The surface in question, on a bacterial hexapeptide transferase, is a largely hydrophobic helix and the loops on either side of it. Phenylalanine, valine and leucine side chains form its middle, with arginine, lysine and glutamine around the rim.

The target sequence is: MRFAWSFFSVLVFALPGRQLSFVRVFLLRLFGATIGKKVLICSGVHVWFPWKLKIGDFSAIGRSVEIYNYGFVEIGSNTVISQYSYLCTASHDYVSRTMNFYSKPIIIGQYVWIAAYAMIMPGVHVGDGSVIGARSVLTKSSDPWLVYSGLPAKKIKPRNLCN

The starting design, a helical minibinder of 66 residues, is: PPFTDDDFEQALTFMTPRQQRKARRAMRKFRAKLKRKGLSPLERNFLEFFFAAAIVLAAQEENRRQ

Modelled complex:
């Protein structure tokens, strides 16, 4: 399954245009991903393991987003992950002499905005309504409805929605 | 199913209204033909997916020539 996924995903996800989102969604579902309705998946998105991915309704995955999902990745509904962001579920334990490989899931809530070029580290839970600023690295779970930014990302302010 | 009605409608939103009408008509006719063949629901879903992809590519080619 992994080799077949690698072959077909390279071909399909390289094709330009948001019009081909349904082709990318079709292939992901065929390989075991749970993808909600009206999900937009842009070109260049890289999903390592489709069967370890869940995306809720009305969410969008921007161009060239990397989903490094050795651990499970869940993305809630009405959530936007902007271009070039990186969801990293795995690393090596650098305090071990053998540099043991480990993975921890990433859970992204609903109504979240992860801005461009952001990185989400293993085991992080992104609270509902969180905003993660561009080029930020979120190393710890975020509280809901707050704006985080920086390297490492820190609380900046409440997310105040306009009517 | 791997290909849903919502997927088809989403793909249409990137087309002109004229192209959308043509696409819906073509898919409706194609589905009618599939009903006569006694195919399983999954087989029909795959064929509808491939037909939808052909429709999108044809619309993209039409736009390129203009």

All structures and outcomes here are computed predictions, untested by experiment. Each mutant is built on, and compared with, the best design so far, called the reference.

If the binder takes on D6N/F14D, its engagement with the target will likely stay about the same. The first helix loses a negative charge at one position and gains one in place of an aromatic ring at another. Neither this mutant nor the start can be placed reliably on the target, so there are no contacts to interpret.

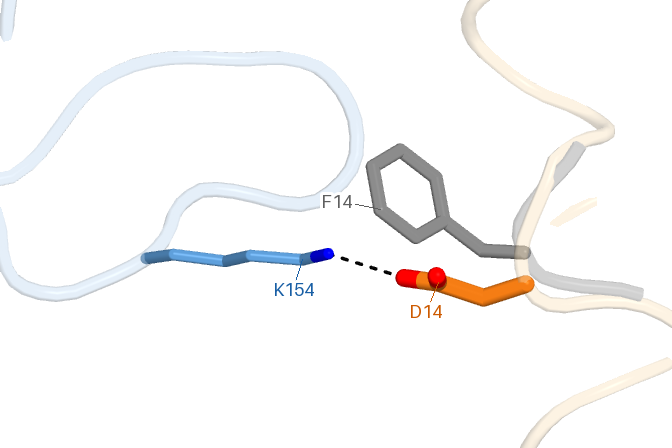
F14D near target Lys154, with the old binder laid onto the new pose, the old side chain gray, the new one orange and target residues blue. The close-ups each come from a single predicted structure, whose polar contacts are dashed; a bond that most other predictions lack is treated as absent in the text.

F14Q/F49T yields a binder predicted to grip the target less firmly than the reference. Phenylalanines in the first and third helices both become polar. Losing hydrophobic surface may be the cost, but the binding mode is still too uncertain to say.

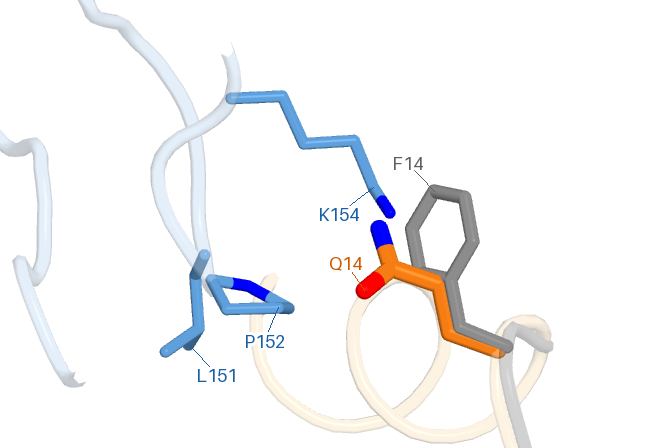
F14Q near target Leu151, Pro152 and Lys154, with the old binder laid onto the new pose.

Introduce Q10F and what you get is a large improvement in predicted binding. The binder now settles into a defined position, with Phe10 of its first helix against target Lys38 and Leu40. A ring probably suits the leucine and the lysine's hydrocarbon stem better than a polar amide does. This mutant becomes the reference.

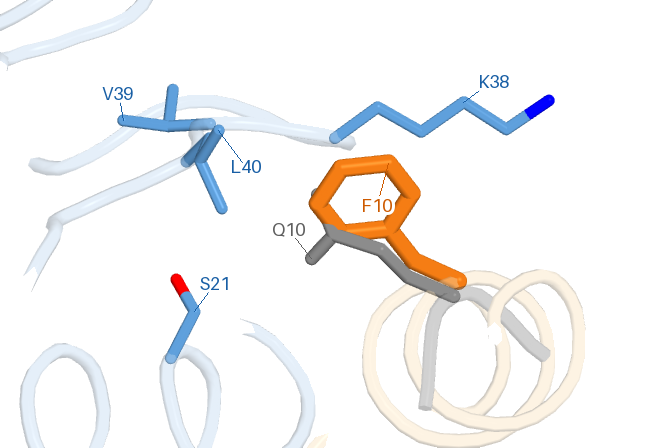
Q10F with target Ser21, Lys38, Val39 and Leu40.

Modelling suggests that with A52V/A53D/V56T the binder roughly retains its affinity, though it sits differently. In the reference, all three third-helix residues lie by target Phe22, and Val56 also meets target Gln19. Now Val52 rests on target Trp113, Thr56 grazes target Ala134, and Asp53 hydrogen-bonds to target Ser82, Trp113 and the backbone of Ala116. The more polar face seems to trade one site for another without gain, and it is not kept.

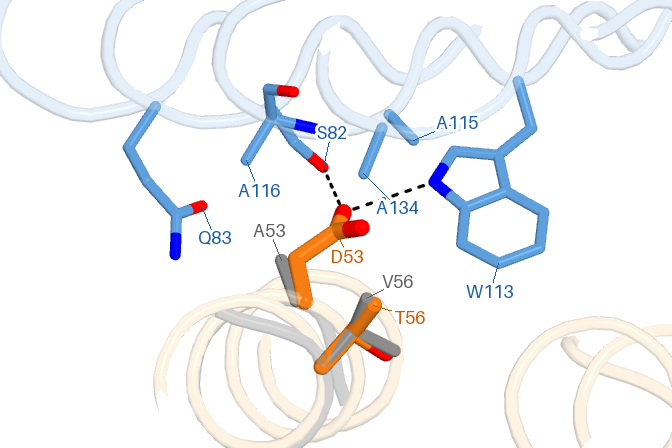
A53D and V56T with target Ser82, Trp113, Ala116 and Ala134, the old binder laid onto the new pose.

For predicted binding, D7E/F14Y/L57S is very harmful. In the reference, binder Asp7 forms a salt bridge with target Arg29, Phe14 lies against target Arg18 and Gln19, and Leu57 brushes target Leu20. The mutant has no dependable placement. A longer acid, a hydroxyl on the ring or the loss of a leucine could each be responsible.

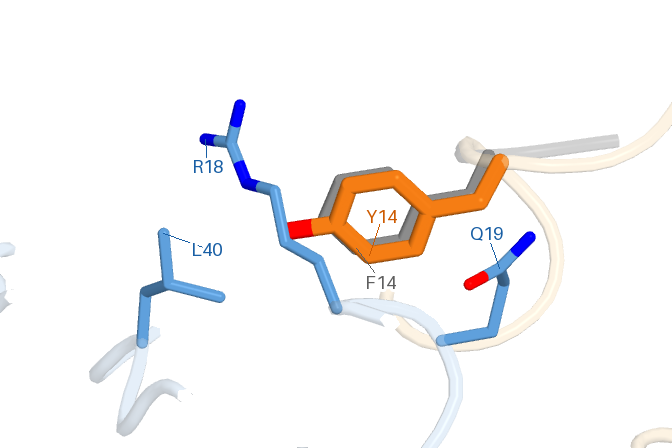
F14Y with target Arg18, Gln19 and Leu40.

If the binder takes on F49V/Q60M, its engagement is expected to be enhanced. In the third helix, Val49 keeps the old ring's contacts with target Phe22 and Phe26 but gives up Val23. Met60 packs against target Gln19, where glutamine only skimmed that loop. Elsewhere, binder Asp6 and Phe46 lose touch with target Lys37 and Leu30, respectively, so the gain may reflect better fit more than wider coverage. Neither mutation can be credited alone, and both are carried forward.

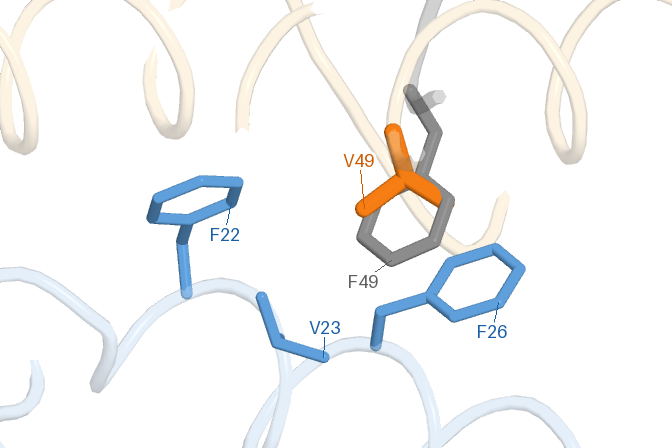
F49V with target Phe22, Val23 and Phe26.

A53V yields a binder modelled to grip about as firmly as the reference. Binder Ala53 scarcely reaches target Phe22 and Val23, whereas valine sits against Phe22, and binder Phe46 regains target Leu30. The extra packing brings no clear benefit, so the reference stands.

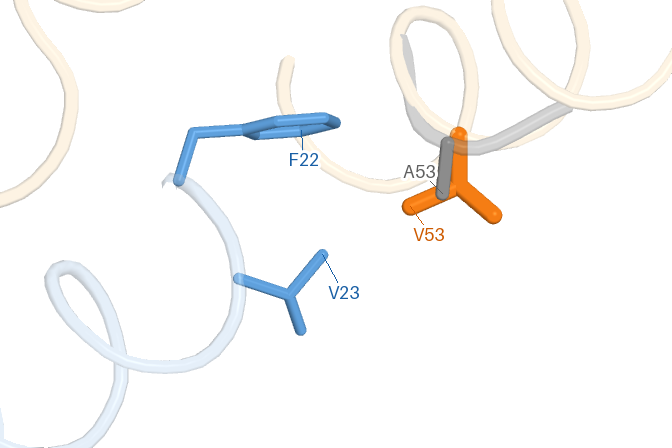
A53V with target Phe22 and Val23.

Introduce A52K/M60N and you get a steep decline in computed binding. Binder Ala52 had been against target Phe22, and Met60 against target Gln19; now the complex has no well-defined arrangement. A long, charged lysine probably fits poorly where a methyl group met a ring, and asparagine lacks methionine's nonpolar reach, but the two effects cannot be separated.

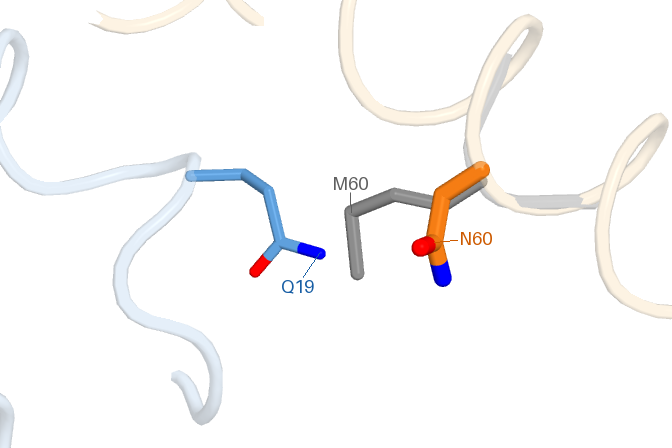
M60N with target Gln19, the mutant laid onto the earlier design's pose.

Modelling suggests that with F3M/L42V the binder loses much of its affinity. Phe3, in the binder's opening loop, had covered target Phe22 and Phe26, while Leu42 only grazed target Leu30. The mutant no longer docks convincingly. Lost aromatic packing is a plausible cause, although a β-branched valine could also unsettle the third helix.

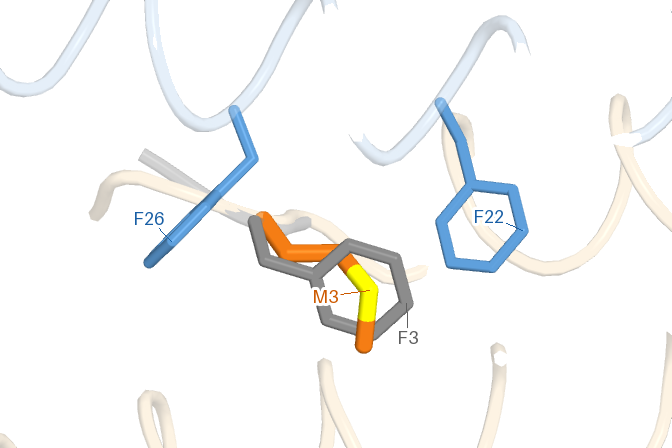
F3M with target Phe22 and Phe26.

For predicted binding, P17K is inconsequential. Neither proline nor lysine at this second-helix position makes a lasting contact with the target, which presumably explains the indifference. The reference is unchanged.

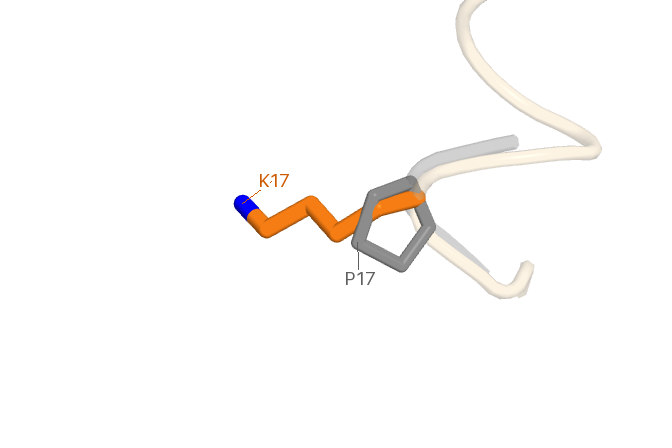
P17K, with no target residue close enough to draw.

If the binder takes on K29E/K37L/E48T, its engagement will likely be preserved. These positions, in the second and third helices, stay clear of the interface before and after. Contacts do appear elsewhere, pairing binder Asp6, Ala53 and Leu57 with target Lys37, Phe22 and Leu20, respectively, but they bring no evident advantage and the mutations are dropped.

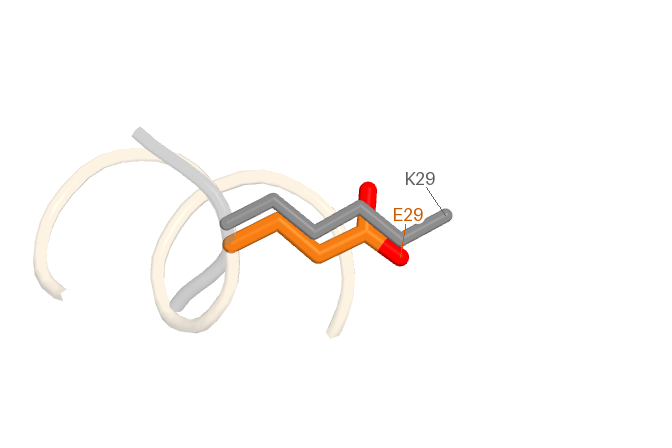
K29E, with no target residue near enough to show.

F10I/A11S/F14W yields a binder predicted to grip far less firmly than the reference. Along the first helix, Ile10 still meets target Lys38 and Ser11 still meets target Phe22, while Trp14 keeps target Gln19 but loses Arg18. Binder Leu42 and Phe50 even pick up target Leu30 and Val23. The contacts hardly explain so large a loss; altered shapes, or a hydroxyl pressed against a ring, may contribute.

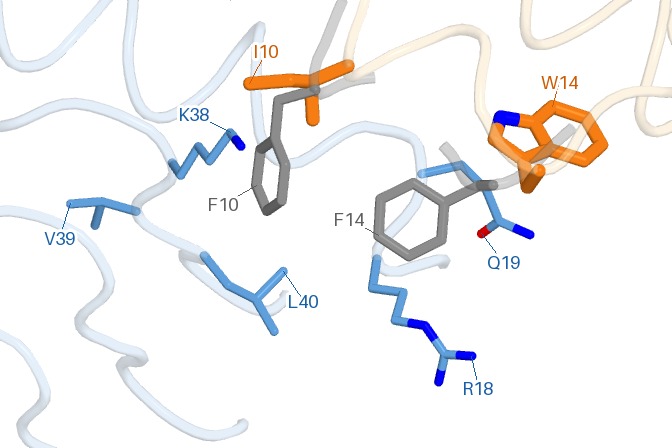
F14W and F10I with target Arg18, Gln19, Lys38, Val39 and Leu40.

Introduce F46Y and the result is a sharp drop in predicted binding. In the third helix, Tyr46 keeps the phenylalanine's contact with target Phe26 and adds Leu30, so lost contact is not the explanation. The only chemical difference is a hydroxyl, which may be costly to strip of water against these nonpolar side chains.

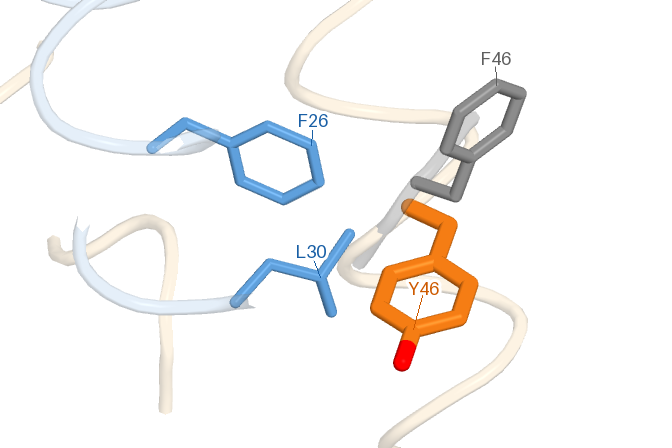
F46Y with target Phe26 and Leu30.

Modelling suggests that with M15F/P17K/A53V the binder gains affinity. In the loop after the first helix, Phe15 reaches target Gln19, where methionine had no stable partner. Lys17 remains off the interface, Val53 meets target Phe22, and binder Phe46 recovers target Leu30. Since P17K and A53V were each neutral on this same reference, the new ring is the likeliest contributor, though it is never tested alone and may depend on the others. All three enter the reference.

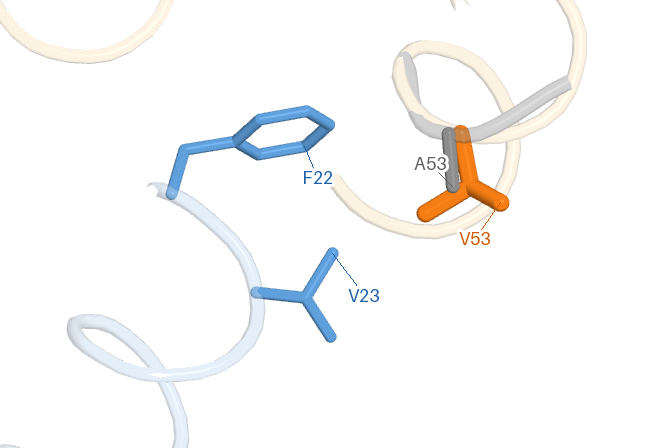
A53V with target Phe22 and Val23.

For computed binding, A54K makes little difference, and it is not kept. Although it follows binder Val53 in the third helix, neither alanine nor lysine here engages the target. One step along a helix turns a side chain by about a hundred degrees, probably enough to keep the charge out of the way.

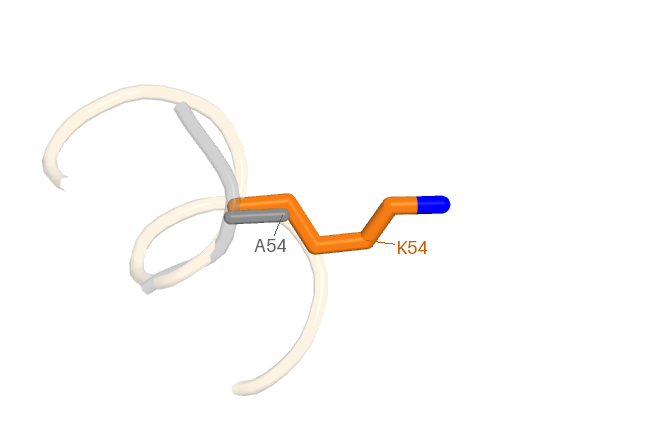
A54K, with no target residue close enough to draw.

If the binder takes on T13S/R36K/L42M, its engagement is expected to hold steady. These are conservative mutations, one in each helix, and none of the old or new side chains has a persistent target contact. The reference stays as it is.

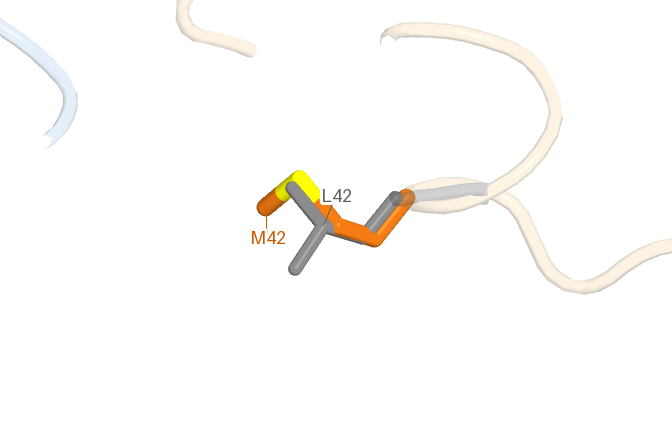
L42M, with no target residue near enough to show.

K33E/A54K yields a binder predicted to grip about as firmly as the reference. A charge is reversed in the second helix and another added in the third, both outside the interface, where charge seems to matter little. Neither is retained.

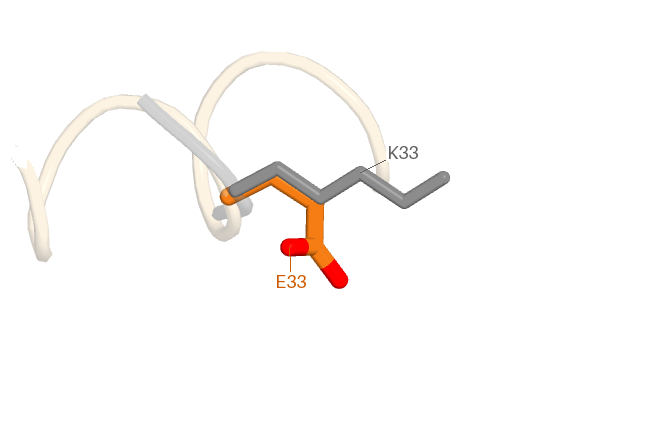
K33E, with no target residue close enough to draw.

The best design overall carries Q10F/M15F/P17K/F49V/A53V/Q60M. It is predicted to bind far better than the start, through a confidently modelled interface.

Its sequence is: PPFTDDDFEFALTFFTKRQQRKARRAMRKFRAKLKRKGLSPLERNFLEVFFAVAIVLAAMEENRRQ

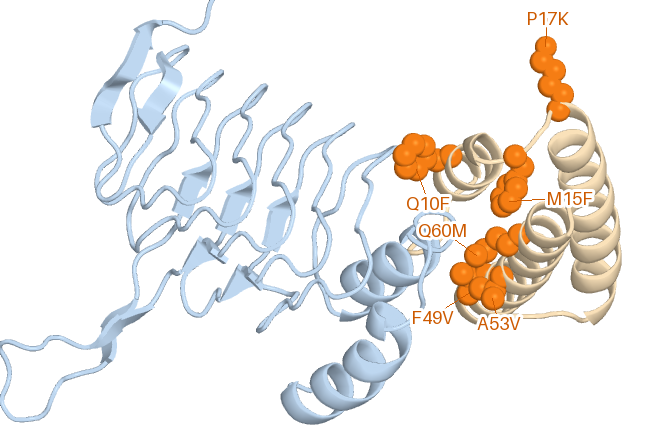
The whole final complex, with the target pale blue, the binder pale orange and the side chains that differ from the start as orange spheres.

What the predictions favor on this target is a close-fitting, nonpolar cover for its Phe22, Phe26 and Leu30. The binder supplies rings at Phe3 and Phe46, helped by Pro2, and surrounds target Phe22 with small aliphatic side chains: Ala11, Val49, Ala52, Val53 and Val56. At the rim, target Arg29 takes a salt bridge from binder Asp7 and a hydrogen bond from the backbone of Pro2. The flanking loops also appear to welcome hydrophobic partners. Binder Phe10, on target Lys38 and Leu40, gives the clearest single gain, while binder Phe14, Phe15, Val56 and Met60 gather around target Gln19.

The clearest thing to avoid is a tyrosine at binder position 46. Combined mutations also argue, less directly, against replacing the binder's phenylalanines at 3, 10 and 14, or putting polar or charged side chains at 11, 52 and 60. Positions away from the interface tolerate changes of charge, but on the binding face the predictions favor nonpolar side chains matched in size to the space available.